Client: My site centres on a phenylalanine near the start of the target's chain, in a DUF6597 domain-containing transcriptional factor from Spirosomataceae.

The target reads: MVFEHILPSPYLKPFVKRYLLLHFKVGQSEASFMKPYPPCPEQCLTFNPRTTLTSVNQHTDEIVNRTACYLSGQQVSRLNLHITNDYMMLKVVFHPGAMYRIFGVPLALITDQYVDAQSVIGNEIKTVNEQMANAVSYQQIINIAEAYL

My helical minibinder starts as: SIKEIFKEMDKLIKEMGLKKGDLVLLAVFLFFEERPEEVVRFLKALLKALKRYKNDPKKAKEIFDEIFKVVKKAEKNGDDQEKVMKELLKIVN

A model of the two together, with the target as the first chain:
């Protein structure tokens, strides 16, 4: 299992606060988790190279969204996550305003929602996620992310 | 080192027969993903508790079951993460 906060390279330090790398293998095929809703102001780009994130309506159990890469900001709602037995995540935590400067994404778009990154930024994000899925080391995953940013 | 903590944790979970130990840890990591220093503090305290109860796997299972119950209740209620971390530390200290 891996749970690490990693500092960005110097050239990205003005934009990226940190990376969060999580890699976890569970003994069962699927698990369900509910994201907390703290008043968290941090703006993030999240990659799931080996796991498709499925969001489920809490009341109906219907699948609402299925995404591998998403944008997020301030969270005030809860999301049920369905995770497979090989959960790999890279989260890019931005300084305030950096997501707008890099991608043109306004804060209002990502307040209280998980937004499919491919739909907002473009199809290149899918290619980046596939490159991470094929990476042979955790350092290569970071390098792929930094080359994209 | 954080890697050594994880390696020791995995070893003890397997040795003590804690079948859902990895699931409980994942629930903690996902709940506290924005608070890495607090998660490391908790993992160190949990590792000490497991070593203390190395010959009492029933107590170790009770500790893990209680951690999971607290985290799942906090997920459902949307409880304050700082308050929940204090509660988790009481379980393992």
């Amino acid at each position: 299992m891996v749970f690490e906060h990693i500092l960005p390279s110097p050239y990205l330090k003005p934009f990226v606060k940190r990376y969060l790398l999580l890699h976890f293998k569970v003994g069962q095929s699927e698990a369900s988790f509910m994201k907390p809703y703290p008043p968290c102001p941090e703006q993030c780009l999240t990659f799931n190279p080996r796991t498709t994130l499925t969001s489920v309506n809490q009341h109906t159990d219907e699948i609402v969204n299925r995404t591998a890469c998403y944008l997020s900001g301030q969270q005030v709602s809860r999301l049920n996550l369905h995770i497979t037995n090989d959960y790999m995540m890279l989260k890019v935590v931005f300084h305030p305003g950096a997501m707008y400067r890099i991608f043109g994404v306004p804060l209002a778009l990502i307040t209280d929602q998980y937004v499919d990154a491919q739909s907002v930024i473009g199809n290149e994000i899918k290619t980046v996620n596939e490159q991470m899925a094929n990476a042979v080391s955790y350092q290569q995953i970071i390098n792929i992310a930094e080359a994209y940013l | 080192s954080i890697k050594e903590i994880f390696k020791e944790m995995d070893k003890l979970i397997k040795e003590m027969g804690l079948k859902k130990g990895d699931l409980v840890l994942l629930a903690v990591f996902l709940f506290f993903e924005e608070r890495p220093e607090e998660v490391v503090r908790f993992l160190k305290a949990l590792l000490k508790a497991l070593k203390r109860y190395k010959n009492d796997p029933k107590k170790a299972k009770e500790i893990f079951d209680e951690i999971f119950k607290v985290v799942k209740k906090a997920e459902k209620n949307g409880d304050d993460q700082e308050k929940v971390m204090k509660e988790l530390l009481k379980i393992v200290n």

Consultant: That residue is the target's F3, part of a site made largely of strands. All structures and binding effects here are computed, not measured. Each mutant is compared with the parent sequence, the best design so far.

Client: What is the expected binding outcome of E34Y/K72F?

Consultant: Probably diminished binding, with no reliable pose. The binder's loop residue E34 only grazes the target's R18, C40 and E42, but its K72, on helix 4, hydrogen-bonds to the target's S32 backbone. Phenylalanine cannot make that bond, though either mutation could be responsible.

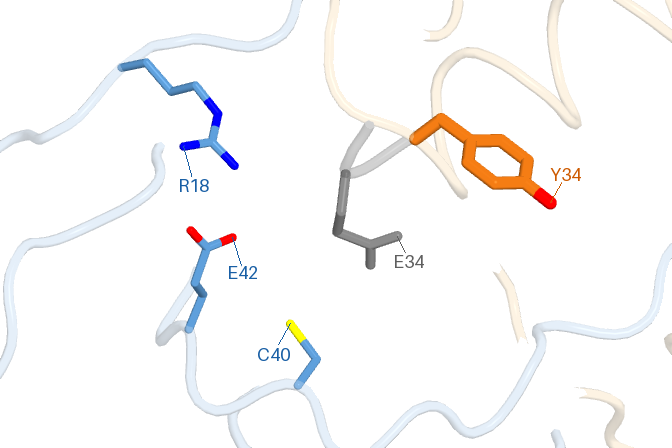
E34Y laid onto the parent's pose near the target's R18, C40 and E42, with the old side chain gray, the new one orange and target residues blue. The close-ups each come from a single predicted structure, whose polar contacts are dashed; the discussion ignores those that don't recur across predictions.

Client: Would A27S/F32H be a stronger or a weaker candidate?

Consultant: Neither; it is predicted to be equivalent. On helix 2, serine rests against the target's F33 as alanine does. The binder's F32 only brushes the target's F3, and histidine makes no lasting contact, so little seems to be at stake.

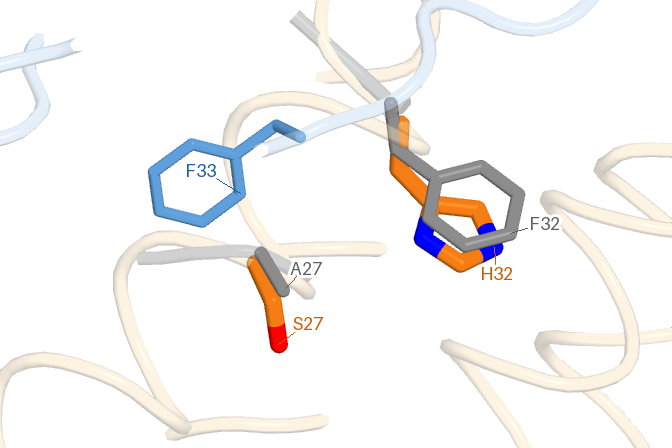
A27S/F32H beside the target's F33.

Client: Tell me if F32R/E33D compromises binding.

Consultant: Yes, severely, in the prediction, and the pose becomes uncertain. The binder's loop residue E33 forms salt bridges with the target's K35 and K91, packs against L20 and makes a backbone hydrogen bond to H5. Aspartate may be too short for those lysines, and the new arginine next door may repel them.

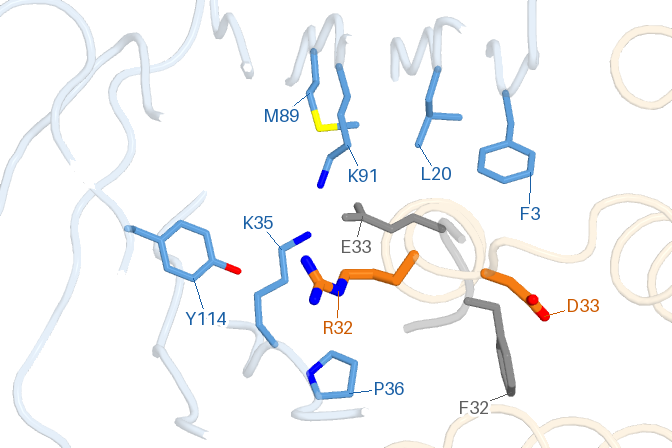
F32R/E33D laid onto the parent's pose near the target's F3, L20, K35 and K91.

Client: Would E33V/K76W bind less well than the parent sequence?

Consultant: Yes, far less well by prediction, with no dependable pose. Valine removes the charge that pairs with the target's lysines. Tryptophan also adds bulk on helix 4, where the binder's K76 makes a backbone hydrogen bond to the target's R78.

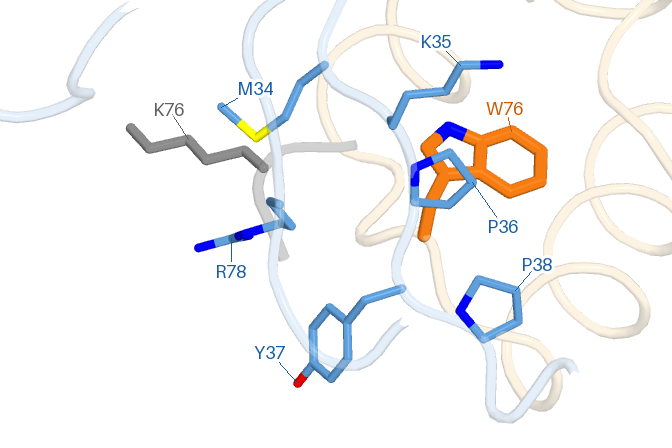
K76W laid onto the parent's pose near the target's M34, P36, Y37 and R78.

Client: What should I expect from I2F/E33R?

Consultant: Probably much weaker binding, again without a trustworthy pose. The binder's I2, on helix 1, hardly reaches the target's F3. I suspect the arginine more, since it brings positive charge to the target's K35 and K91, but its effect is not isolated.

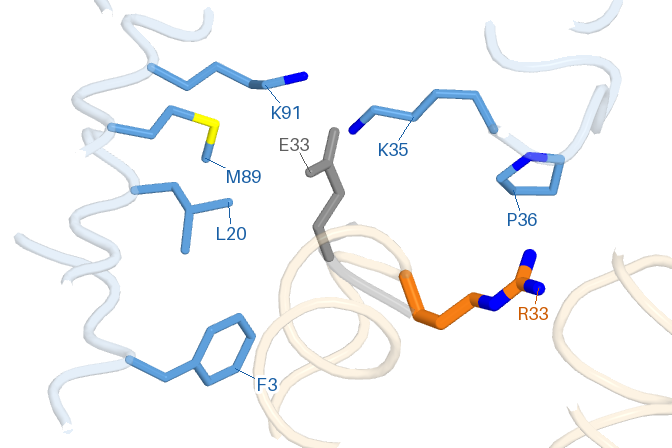
E33R laid onto the parent's pose near the target's L20, K35 and K91.

Client: Is L26K/A27K a stronger or a weaker candidate?

Consultant: About equal, the prediction suggests, though the pose shifts. The binder's L26, on helix 2, packs against the target's F24 and F33. Lysine keeps F24, reaches M1, hydrogen-bonds to the K25 backbone and pairs with the target's E30. The binder's K27 still lies against the target's F33. New polar contacts may offset packing lost elsewhere.

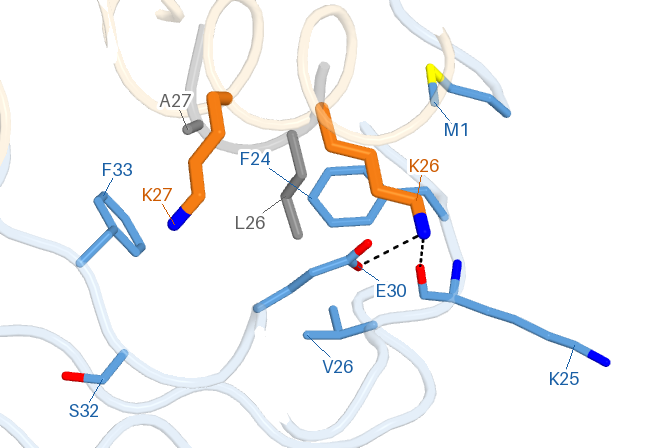
L26K/A27K with the target's F24, K25, E30 and F33.

Client: Does I2Y/A27Y compromise binding?

Consultant: No, predicted binding is intact. The binder's Y2 packs against the target's E4, while its Y27 covers the target's A31 and F33 and hydrogen-bonds to the S32 backbone. The binder's K72 loses its own bond to S32, so this may amount to an exchange.

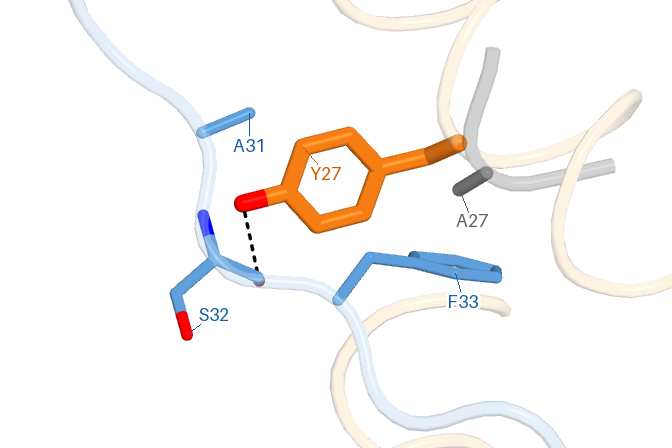
A27Y with the target's A31, S32 and F33.

Client: Would D10A/L26R bind less well than the parent sequence?

Consultant: Yes, it is predicted to, and no pose is convincing. The binder's D10, on helix 1, only skims the target's M1. Arginine's broad charged end may suit the target's F24 and F33 poorly, but lysine is tolerated there alongside A27K, so charge alone is no explanation.

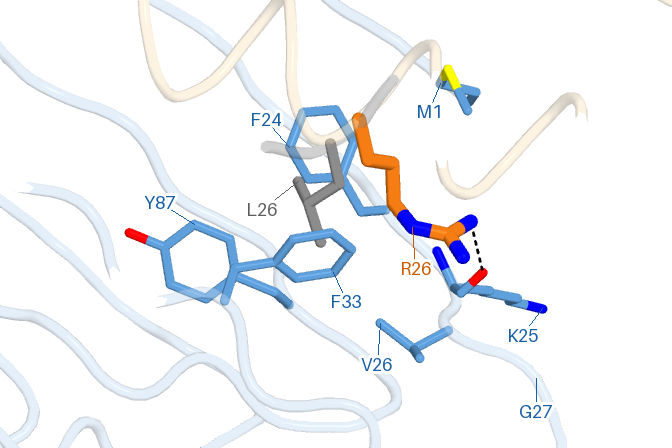
L26R near the target's F24, F33 and Y87.

Client: What is the expected outcome of L26F/E33F?

Consultant: Probably reduced binding, with the pose unresolved. One ring replaces the binder's leucine against the target's F24 and F33, possibly crowding them. The other removes the salt bridges to the target's K35 and K91.

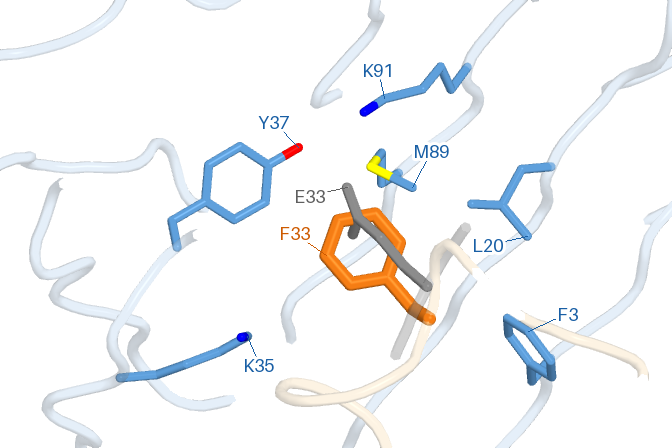
E33F near the target's L20, K35 and K91.

Client: Would F6L/F29A be stronger or weaker?

Consultant: Far stronger, the prediction says, and it becomes the parent sequence. On helix 1, leucine keeps phenylalanine's contacts with the target's M1, V2 and F3. On helix 2, alanine keeps the target's F3 and F24 but releases M1. The binder's L26 gains the target's Y87, and its F31 moves from the target's P36 to Y37. Removing bulk may let the helices seat better, though neither mutation can be credited alone.

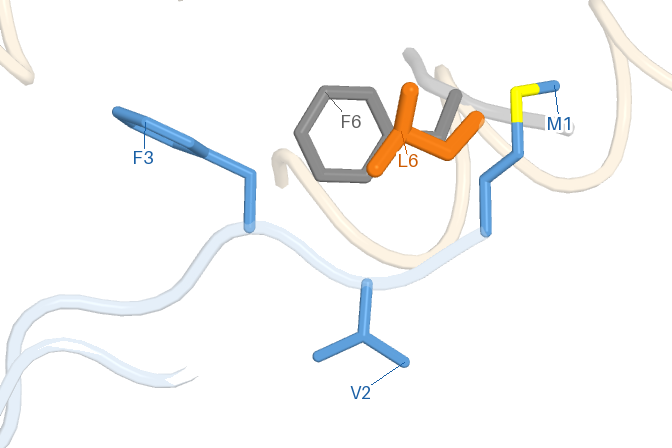
F6L against the target's M1, V2 and F3.

Client: Tell me if L26W/V39E compromises binding.

Consultant: Yes, predicted binding falls sharply, and no clear pose remains. Tryptophan may be too large for leucine's place among the target's F24, F33 and Y87. Glutamate puts a charge on helix 3, where the binder's V39 meets the target's nonpolar F3.

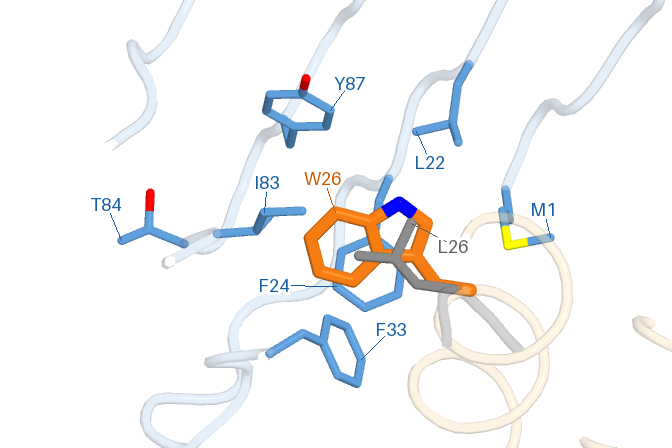
L26W near the target's F24, F33 and Y87.

Client: Would E34D/V39I bind less well than the parent sequence?

Consultant: No, about as well, by prediction. The binder's E34 sits near the target's like-charged E42, whereas the shorter aspartate just grazes C40. Isoleucine preserves valine's hydrophobic contact with the target's F3. Packing elsewhere is reshuffled without evident benefit.

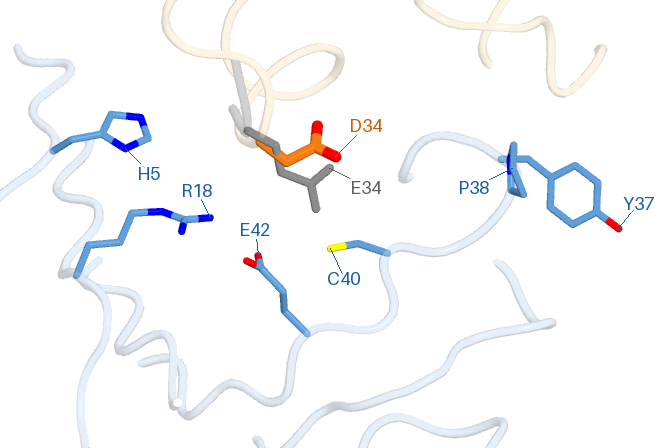
E34D near the target's R18, C40 and E42.

Client: What binding outcome is expected for D22E/E34D?

Consultant: Probably improved binding, making this the new parent sequence. The binder's D22, on helix 2, scarcely reaches the target. The longer glutamate packs against the target's M1 and K25 and hydrogen-bonds to the K25 backbone. The binder's D34 has no steady contact, while its L26 and A27 let go of the target's F33. Glutamate's reach is a plausible cause, although D22E never appears alone.

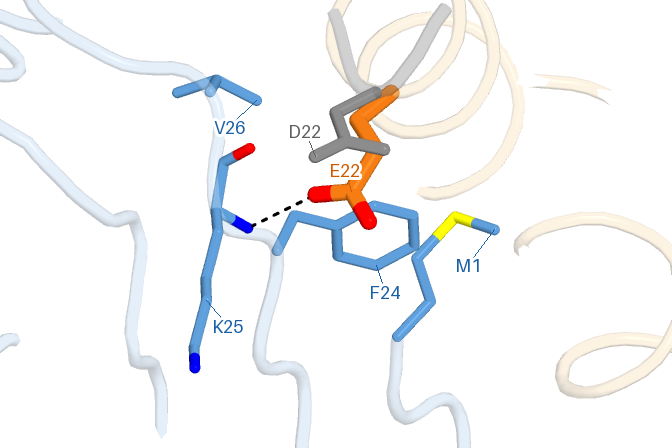
D22E with the target's M1, F24, K25 and V26.

Client: Is I13M/D80S a stronger or a weaker candidate?

Consultant: Neither, in the prediction. On helix 1, methionine packs against the target's M1, which isoleucine only brushes. In a binder loop, serine grazes the target's Y37, where aspartate has no steady partner. These contacts seem too peripheral to matter.

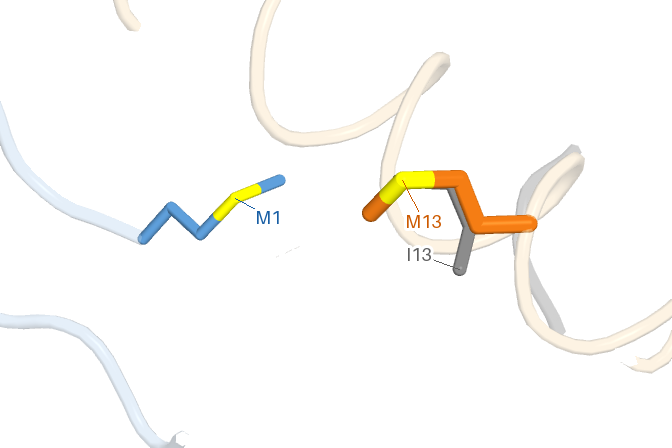
I13M beside the target's M1.

Client: Does L26F/E75K compromise binding?

Consultant: Yes, heavily, according to the prediction. Phenylalanine keeps leucine's contacts with the target's F24 and Y87 but trades V26 for L81 and I83. On helix 4, lysine packs against the target's M34, which glutamate hardly touches. The binder's L30 loses the target's L22, and its K72 loses the S32 bond. The ring may displace its neighbours, though the charge reversal could also contribute.

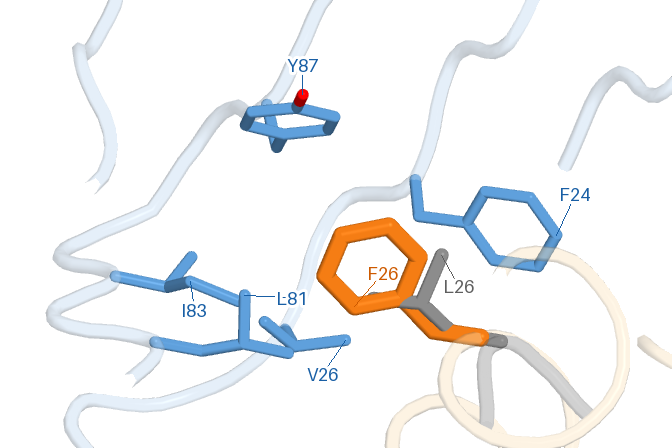
L26F among the target's F24, V26, L81, I83 and Y87.

Client: Would A74G/Q81P bind less well than the parent sequence?

Consultant: No, it is expected to bind similarly. Neither alanine nor glycine at this helix 4 position holds a target contact. On helix 5, glutamine packs against the target's P36 and proline against Y37. The binder's D34 gains a salt bridge to the target's R18 but approaches E42, and those effects may cancel.

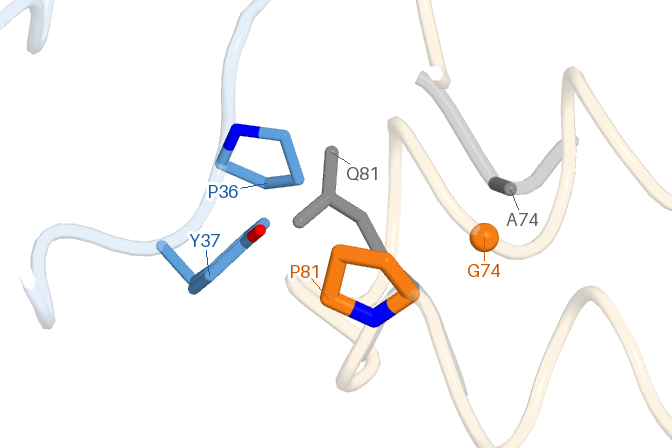
A74G/Q81P with the target's P36 and Y37.

Client: What is the expected outcome of K3R/L30Q?

Consultant: Probably diminished binding. On helix 1, arginine keeps lysine's salt bridge to the target's E4. On helix 2, the binder's L30 packs against the target's L22, F33 and Y87; glutamine keeps F33 and hydrogen-bonds to Y87 but loses L22. A polar group in that hydrophobic patch is the likelier cause.

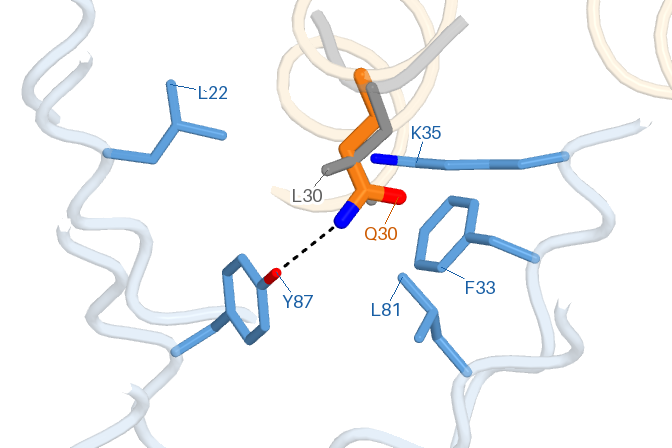
L30Q near the target's L22, F33 and Y87.

Client: Which design is best overall?

Consultant: The one carrying F6L/D22E/F29A/E34D, predicted to bind far better than the start, with a confidently modelled interface.

Its sequence is: SIKEILKEMDKLIKEMGLKKGELVLLAVALFFEDRPEEVVRFLKALLKALKRYKNDPKKAKEIFDEIFKVVKKAEKNGDDQEKVMKELLKIVN

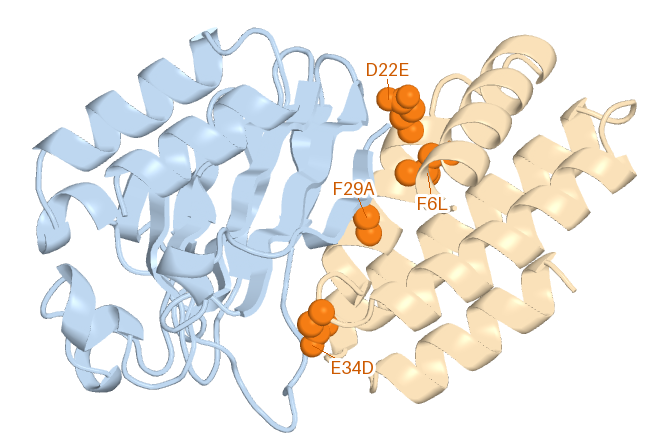
The final complex, with the target pale blue, the binder pale orange and side chains that differ from the start as orange spheres.

Client: So what does this target want from a binder?

Consultant: The predictions favor modestly sized hydrophobic side chains over the target's M1, F3, L22, F24 and Y87: leucine at binder positions 6, 25, 26 and 30, alanine at 29, and valine or isoleucine at 39. Around these, they favor the binder's E33 pairing with the target's K91, its E22 reaching the target's K25 backbone, and its K72 bonding to the target's S32 backbone. Binder position 27 accepts varied side chains.

Mutations come in pairs, so blame is inferred. Still, the predictions argue against replacing the binder's E33, putting aromatic rings or arginine at 26, making 30 polar or charging 39. For this target they appear to reward a close fit more than added bulk.